# Design review: an antibody Fv against an Ignisphaera aggregans CARD protein

The starting design is an antibody Fv that sits across helices and neighbouring strands of a CARD domain-containing protein from Ignisphaera aggregans.

Target: MVKRKRDRLSILFDILKALSEEPQNPTKLAVLVNMPYDRLKKILDELVEKGLLQYEEQGRVRIYSLSKDGCKVYEELRRVRKVLQDYGLLD

Starting design: VH: EVQLVESGGGLVQPGGSLRLSCAASGFTFSDYWMVWVRQAPGKGLEWVAFISPYADVTYYADTMKGRFTISRDNSKNTLYLQMNSLRAEDTAVYYCTRESKDKDILDVWGQGTLVTVSS VL: DIQMTQSPSSLSASVGDRVTITCSASSSVDNVYWYQQKPGKSPKPWIYRTSNLESGVPSRFSGSGSGTDFTLTISSLQPEDFATYYCQHEYNMRYTFGQGTKVEIK

In silico complex, binder last:
């Protein structure tokens, strides 16, 4: 059982969940997922490269959102988490 | 036959609220991304909102954020649009439409329901 | 945001004329989608992924383009082609339509 730090899947889920509600700039996203900006930036770059996120530039700031593939991953993760919660295996 | 039928439009005063419904039939509703698009009289098409098959992802046009809520009930094959704090510029025909799974085009449209926001 | 600008806003042409409608994106896009709408009716899907005709669309219609510039062409205009045509693009789960091009038959 995870005791102190989020594993990579939980971090991915937190990012996707925050973006499922609306597109976000990286400063707000860092607060929403409780993560230092420099660490978040590397993860966002990876997720864009893998096609799960996309962004547009608004002035000097990037606004991130889910891609369709990111939406699919998030919906599948939500379904799996709900099943495990129904069995009492997740909070 | 694949069909979408909107209802719930009407005359409402500025600041008022209205809930639109869209009844789906002839296809597996829970498999599809659903979209609201509106058209002001004599004007072009404007996207309003988008919802994923299980309602876990919703996105809105910037001008509708905080005022409109898209939702769905897959057990009733129904899409909804809750509109609050209505303004004169929200006067339009509201279309319910479905995104094709493999072509990414909005392939099925309802007939539209008219919302008029006027004093 | 990507803006889609159609040209012309309206046109009048004779049966048999070749008609070209343009759709310009404010920055490069992968594909555009076209819809036909007749007065008092809902839009119909017409061309998907820039150049692919939807089922039932006559072969006199074609779509082409890349980058920022896209076209819908009617090789020989027929009376039933009188309609408004919209281009559309989806990016970042945001749907953007052009303002429309109204085609009238002389």
């Amino acid at each position: 059982m995870v005791k102190r730090k989020r594993d990579r899947l939980s971090i991915l889920f937190d990012i996707l969940k925050a973006l499922s509600e609306e597109p976000q700039n990286p400063t707000k996203l860092a607060v929403l997922v409780n993560m230092p900006y420099d660490r978040l930036k590397k993860i966002l770059d990876e997720l864009v490269e893998k096609g799960l996120l996309q962004y547009e530039e608004q002035g000097r700031v990037r606004i991130y959102s889910l891609s369709k593939d990111g939406c699919k991953v998030y919906e599948e993760l939500r379904r799996v988490r709900k099943v495990l919660q129904d069995y009492g295996l997740l909070d | 036959e694949v069909q979408l039928v909107e209802s719930g439009g009407g005359l409402v005063q500025p600041g008022g609220s209205l809930r639109l419904s869209c009844a789906a039939s002839g296809f597996t509703f829970s498999d599809y991304w659903m979209v609201w698009v509106r058209q002001a009289p004599g004007k072009g098409l404007e996207w309003v909102a988008f919802i994923s098959p299980y309602a876990d992802v919703t996105y809105y046009a910037d001008t509708m954020k905080g005022r409109f809520t898209i939702s769905r009930d897959n057990s009733k094959n129904t899409l909804y649009l809750q509109m609050n704090s209505l303004r004169a510029e929200d006067t339009a025909v509201y279309y319910c439409t479905r995104e094709s799974k493999d072509k990414d085009i909005l392939d099925v449209w309802g007939q539209g329901t008219l919302v008029t926001v006027s004093s | 945001d990507i803006q889609m600008t159609q040209s012309p806003s309206s046109l009048s042409a004779s049966v048999g004329d070749r008609v070209t409608i343009t759709c310009s994106a404010s920055s490069s896009v992968d594909n555009v989608y076209w819809y036909q709408q007749k007065p008092g009716k809902s839009p119909k899907p017409w061309i998907y992924r820039t150049s692919n005709l939807e089922s039932g669309v006559p072969s006199r219609f074609s779509g082409s383009g890349s980058g920022t510039d896209f076209t819908l062409t009617i090789s020989s205009l027929q009376p039933e082609d009188f309609a408004t045509y919209y281009c559309q693009h989806e990016y970042n789960m945001r749907y953007t339509f052009g303002q429309g091009t109204k085609v009238e038959i002389k």

Every structure and binding verdict here comes from computation, with no experimental measurement behind it. H: and L: mark the binder's heavy and light chains, numbered sequentially, and unprefixed residues belong to the target.

CDR-H2 lies against the helix bearing Glu75, Arg78 and Arg79. H:Trp33, H:Val57 and L:Met93 gather around Cys71, while H:Glu99 and H:Asp104 form salt bridges with Lys68. CDR-L3 covers the strands around Tyr55 and Ser65. Each candidate is built from, and compared with, the incumbent, the best design so far.

## H:A55Y + H:Y59L + L:R94M

With H:A55Y + H:Y59L + L:R94M, the candidate is a poorer predicted binder. H:Ala55 and L:Arg94 only graze the target, but H:Tyr59 hydrogen-bonds to the backbone of Leu19 and Leu66 and rests against Glu22, Pro23 and Ser65. Leucine lacks the hydroxyl for such bonds, a plausible cost, though the candidate has no reliable pose and no substitution is isolated.

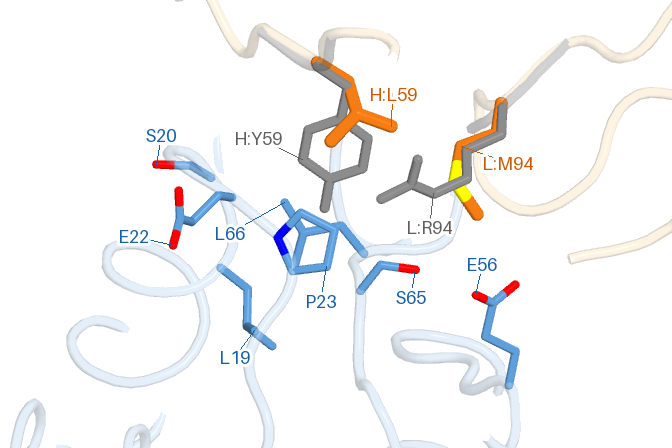
H:Y59L + L:R94M on the earlier pose near Leu19, Pro23 and Leu66, with old side chains gray, new ones orange and target residues blue. Only one of the repeated predictions is pictured each time, with dashes for its possible hydrogen bonds; the text goes by what most predictions agree on, which may be fewer bonds.

## H:T58D + L:N92L

H:T58D + L:N92L gives a poorer predicted binder. H:Thr58 skims Ser20 and Glu21, while L:Asn92 lies against Gln54 and Tyr55 and hydrogen-bonds to Ser65. Leucine has no polar side chain, and aspartate might repel Glu21, but the new placement is too uncertain to confirm either cost.

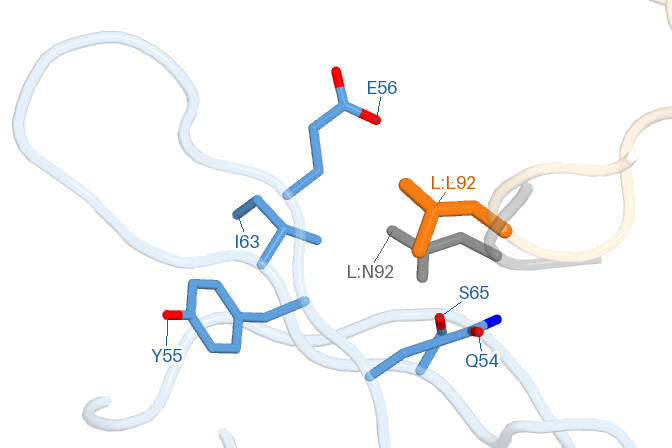
L:N92L beside Gln54, Tyr55 and Ser65.

## H:D56S + L:N92H

The H:D56S + L:N92H candidate is a comparable predicted binder, so the incumbent stays. H:Ser56 exchanges a salt bridge with Arg78 and a like-charge approach to Glu75 for hydrogen bonds to both. L:His92 keeps the bond to Ser65 and adds one to Gln54, but leaves Tyr55. Gains and losses may cancel.

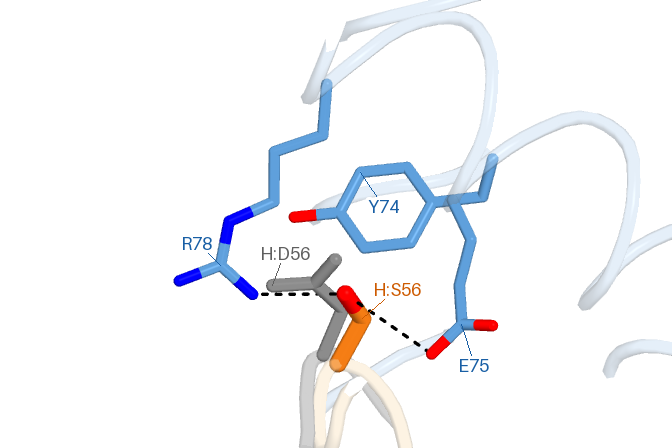
H:D56S with Tyr74, Glu75 and Arg78.

## H:D104W

H:D104W alone makes a poorer predicted binder. The aspartate pairs with Lys68, whereas tryptophan is neutral and bulky. Lost attraction or crowding could be responsible, and no dependable pose is available to distinguish them.

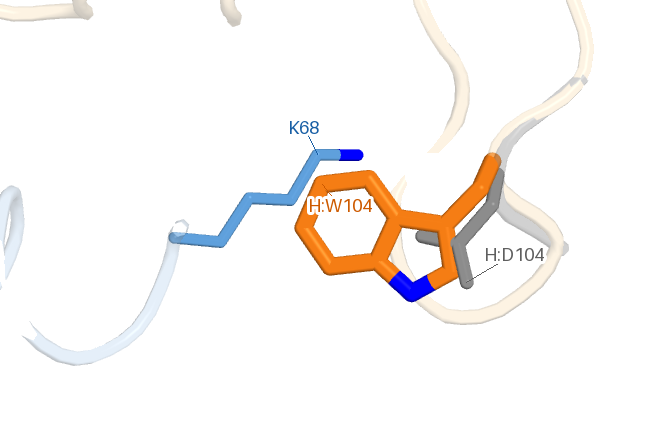
H:D104W overlaid on the earlier pose beside Lys68.

## H:P53A + H:A55G

The candidate carrying H:P53A + H:A55G is a far better predicted binder and becomes the incumbent. Both positions go from marginal contact with Glu75 to hydrogen-bonding it through their backbones. Replacing proline frees a backbone NH, and glycine permits turns that other residues resist, so together they probably let the loop cup the carboxylate.

Elsewhere, H:Trp33 gains contact with Lys68 and Lys72, and L:Tyr91 with Gln54. The hydrogen bonds from H:Tyr59 to Leu19 and from L:Asp1 to Glu56 disappear.

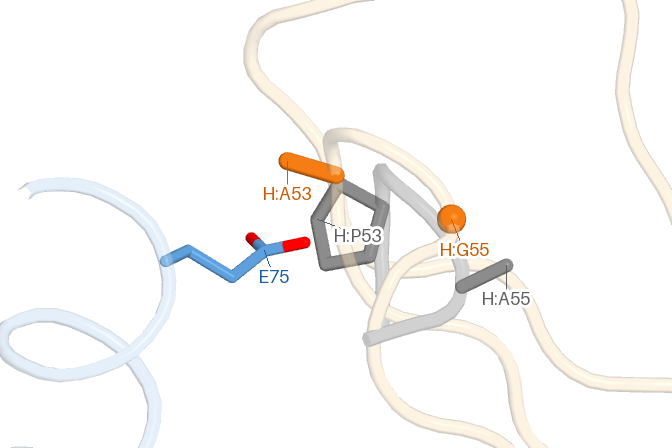
H:P53A + H:A55G next to Glu75.

## L:E90R

Reversing a charge with L:E90R yields a poorer predicted binder. In the incumbent, L:Glu90 forms a salt bridge with Lys68, while arginine finds no lasting partner. H:Ala53 also loses its bond to Glu75, although H:Asp56 gains contact with Tyr74. The lysine appears to prefer an acidic neighbour here.

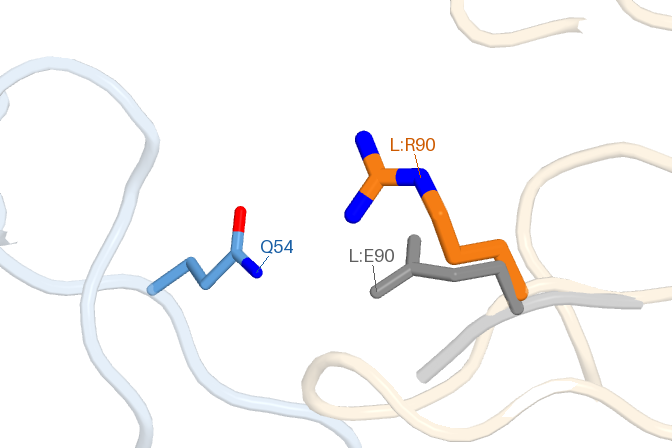
L:E90R with Gln54, the old binder overlaid on the new pose.

## H:K101S

H:K101S produces a better predicted binder and is carried forward. The lysine only brushes Lys72, and serine makes no persistent target contact. The contacts do not explain this gain.

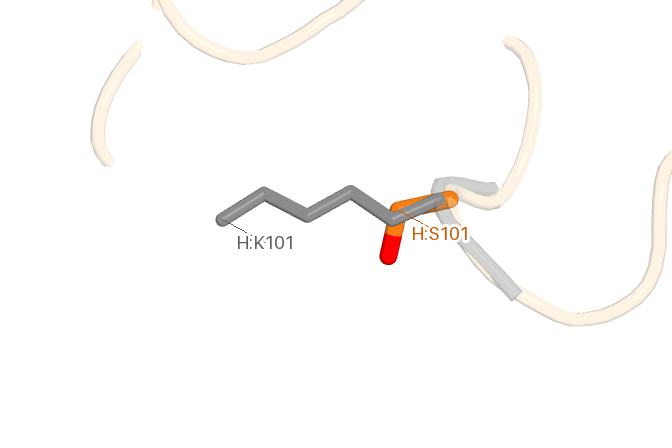
H:K101S, with no target residue near enough to draw.

## H:S52H + H:D56Y

Combining H:S52H + H:D56Y makes a far poorer predicted binder. H:Ser52 hydrogen-bonds to Glu75, and H:Asp56 bonds to it through the backbone while pairing with Arg78. The candidate cannot be placed reliably, but rings may be too large for this close-fitting loop.

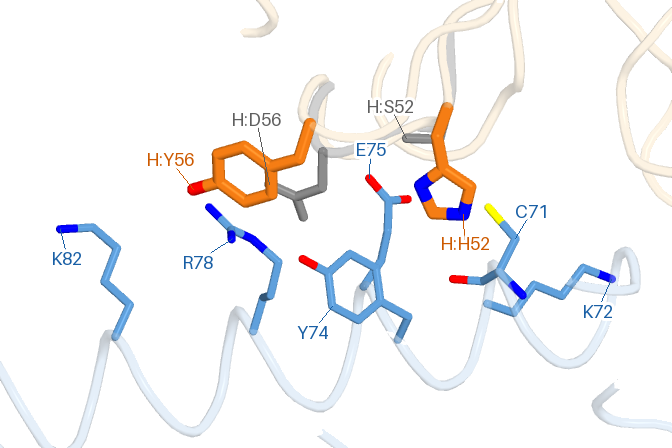
H:S52H + H:D56Y on the earlier pose near Tyr74, Glu75 and Arg78.

## H:Y59S + L:E90Y

After H:Y59S + L:E90Y, the design is a far poorer predicted binder. The incumbent's H:Tyr59 rests on Ser20 and bonds to its backbone, and L:Glu90 pairs with Lys68. Neither replacement holds a steady contact. H:Trp33 also leaves Lys72, and L:Met93 leaves Lys68 and Cys71, suggesting that the loosening spreads to the centre of the interface.

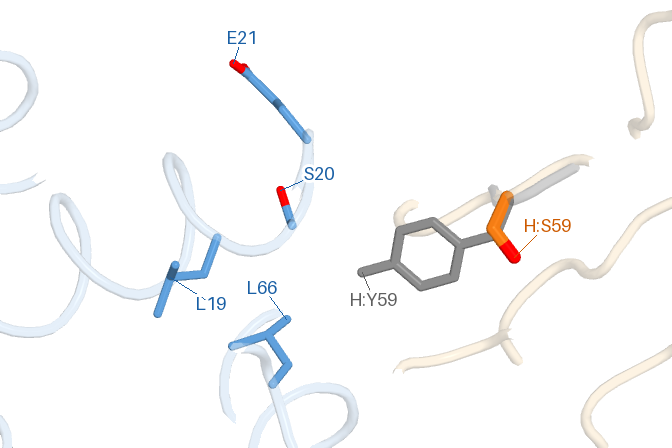
H:Y59S near Leu19, Ser20, Glu21 and Leu66.

## H:G55L + H:Y59V + L:Y91N

H:G55L + H:Y59V + L:Y91N results in a far poorer predicted binder. It replaces the glycine that bonds to Glu75 and the tyrosines that meet Ser20 and Gln54. Leucine may strain the turn, and the shorter side chains may not reach their partners, but without a trustworthy pose these remain guesses.

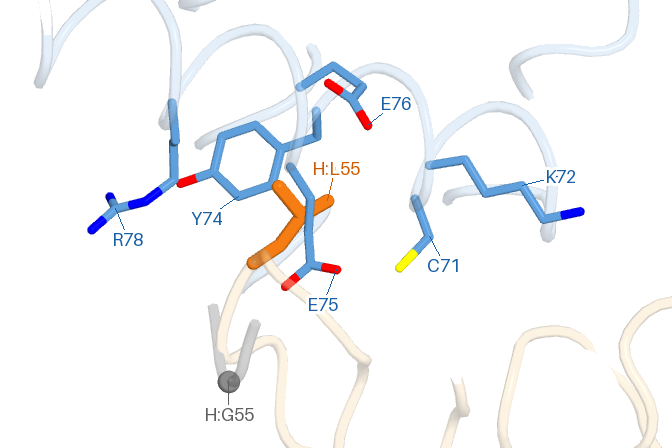
H:G55L on the earlier pose, alongside Tyr74, Glu75 and Arg78.

## H:W33F + H:D56S + H:E99D

With H:W33F + H:D56S + H:E99D, the candidate is a better predicted binder and takes over as incumbent. The smaller ring of H:Phe33 still meets Lys68, Cys71 and Lys72, and H:Asp99 keeps the salt bridge to Lys68. H:Ser56 gives up the bridge to Arg78 but replaces a like charge near Glu75 with a hydrogen bond. That relief may help, yet the same substitution brings no net gain alongside L:N92H, so credit stays with the combination.

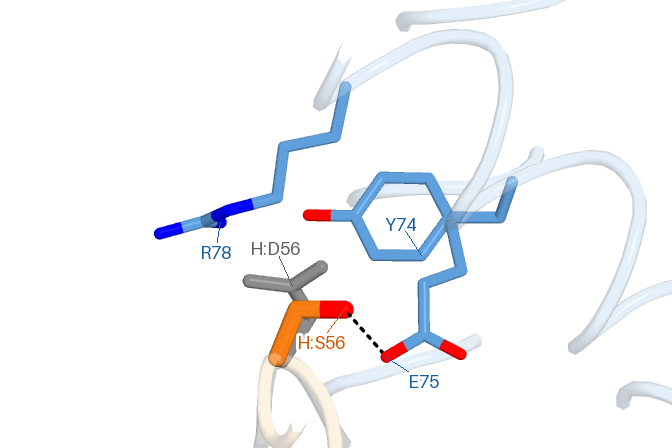
H:D56S beside Tyr74, Glu75 and Arg78.

## H:S101R + H:D104E

H:S101R + H:D104E leaves an about equally good predicted binder and is not kept. Arginine, like serine, scarcely reaches Lys72, and H:Glu104 retains only a glancing contact with Lys68. Unless the substitutions offset each other, this salt bridge seems dispensable here, so the cost of H:D104W may owe something to bulk.

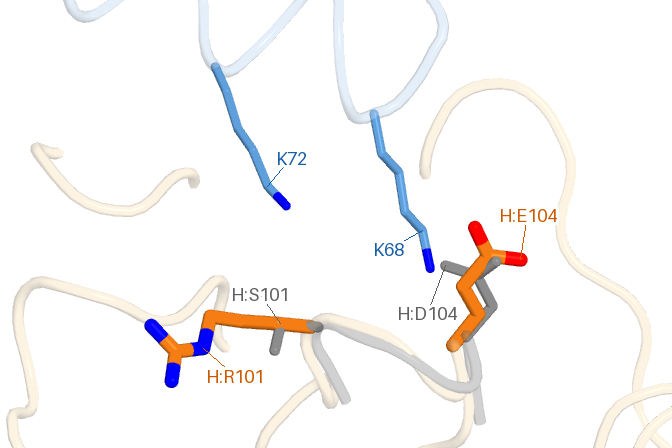
H:S101R + H:D104E with Lys68 and Lys72.

## H:F33E + H:V57W + L:Y91H

The H:F33E + H:V57W + L:Y91H candidate is a far poorer predicted binder. In the incumbent, H:Phe33 covers Cys71, H:Val57 fits against Cys71 and Tyr74, and L:Tyr91 bonds to the Tyr55 backbone. Added charge or bulk could disrupt the packing around Cys71, but no credible pose emerges to apportion blame.

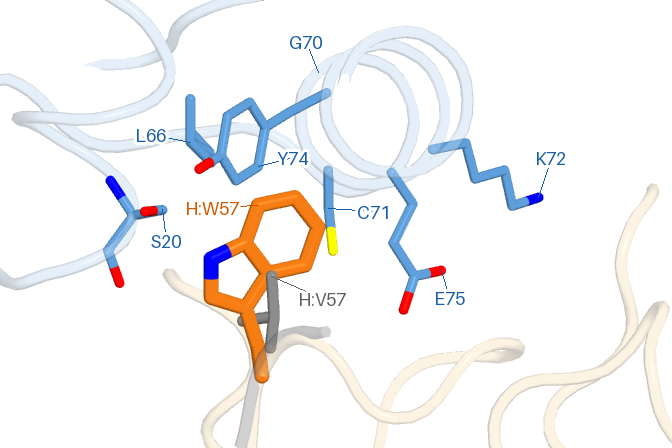
H:V57W among Ser20, Leu66, Cys71 and Tyr74.

## H:F33W + H:Y54M

Pairing H:F33W + H:Y54M gives a far poorer predicted binder. Both positions keep their partners, with H:Met54 still meeting Glu75 and Arg79. Further away, H:Tyr59 leaves Ser20 and L:Tyr91 loses its bond to Tyr55, while H:Ser56 gains contact with Tyr74 and L:Asn92 bonds to Ser65. The Fv may shift, but the local contacts do not explain so large a loss.

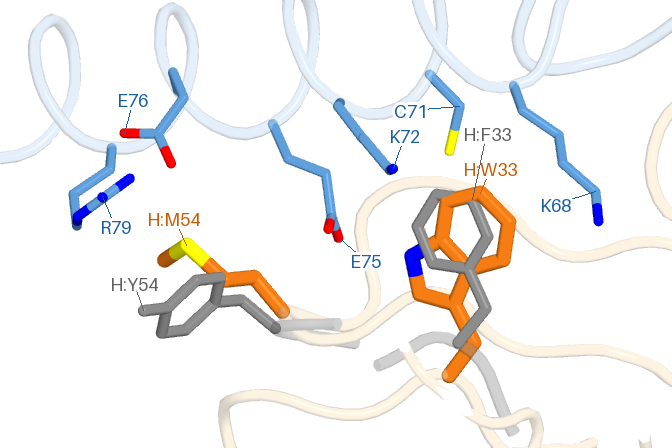
H:F33W + H:Y54M against Lys68, Cys71, Lys72, Glu75 and Arg79.

## H:F33D

On its own, H:F33D makes a poorer predicted binder. The ring's packing against Lys68, Cys71 and Lys72 gives way to a negative charge near Glu75. L:Glu90 also loses its salt bridge to Lys68, and new contacts between H:Tyr54 and Glu76 apparently fail to compensate. Despite the nearby lysines, this position seems to suit a ring better than an acid.

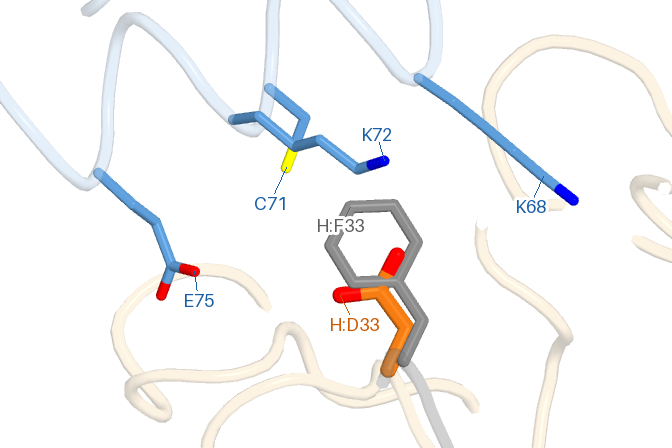
H:F33D with Lys68, Cys71, Lys72 and Glu75.

## The resulting design

The best design overall carries H:W33F + H:P53A + H:A55G + H:D56S + H:E99D + H:K101S, with the light chain unchanged. It is a far better predicted binder than the start, and its interface is modelled with confidence.

Final design: VH: EVQLVESGGGLVQPGGSLRLSCAASGFTFSDYFMVWVRQAPGKGLEWVAFISAYGSVTYYADTMKGRFTISRDNSKNTLYLQMNSLRAEDTAVYYCTRDSSDKDILDVWGQGTLVTVSS VL: DIQMTQSPSSLSASVGDRVTITCSASSSVDNVYWYQQKPGKSPKPWIYRTSNLESGVPSRFSGSGSGTDFTLTISSLQPEDFATYYCQHEYNMRYTFGQGTKVEIK

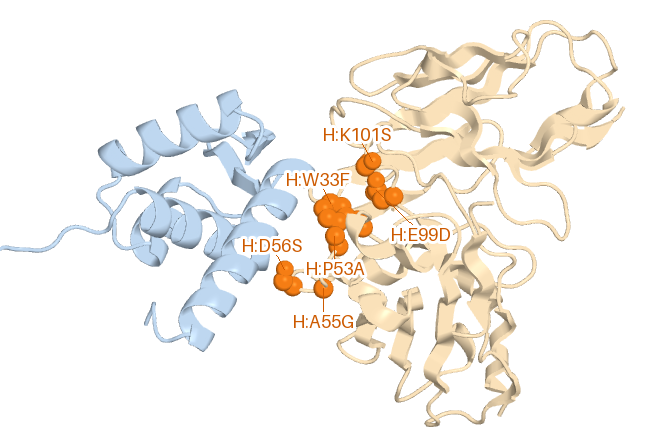
The whole final complex, with the target pale blue, the binder pale orange and side chains that differ from the start as orange spheres.

## What this target wants from a binder

The predictions favor a compact CDR-H2 that offers hydrogen bonds to Glu75, through the backbone from H:Ala53 to H:Ser56 and through the hydroxyls of H:Ser52 and H:Ser56. H:Ala53 and H:Gly55 together bring the largest predicted gain. Around Cys71, the models favor an aromatic H:Phe33 supported by nonpolar H:Val57 and L:Met93. Around Lys68, they favor acids: L:Glu90, H:Asp99 and, with some latitude, H:Asp104.

At the edges, H:Tyr59 and L:Tyr91 bond to target backbone and H:Tyr54 rests on Arg79. Every candidate replacing one is a poorer predicted binder, though always with other substitutions present. The predictions argue against an acid in place of H:Phe33, arginine in place of L:Glu90 and tryptophan in place of H:Asp104. More tentatively, they discourage large side chains at H:Ser52, H:Gly55, H:Ser56 and H:Val57.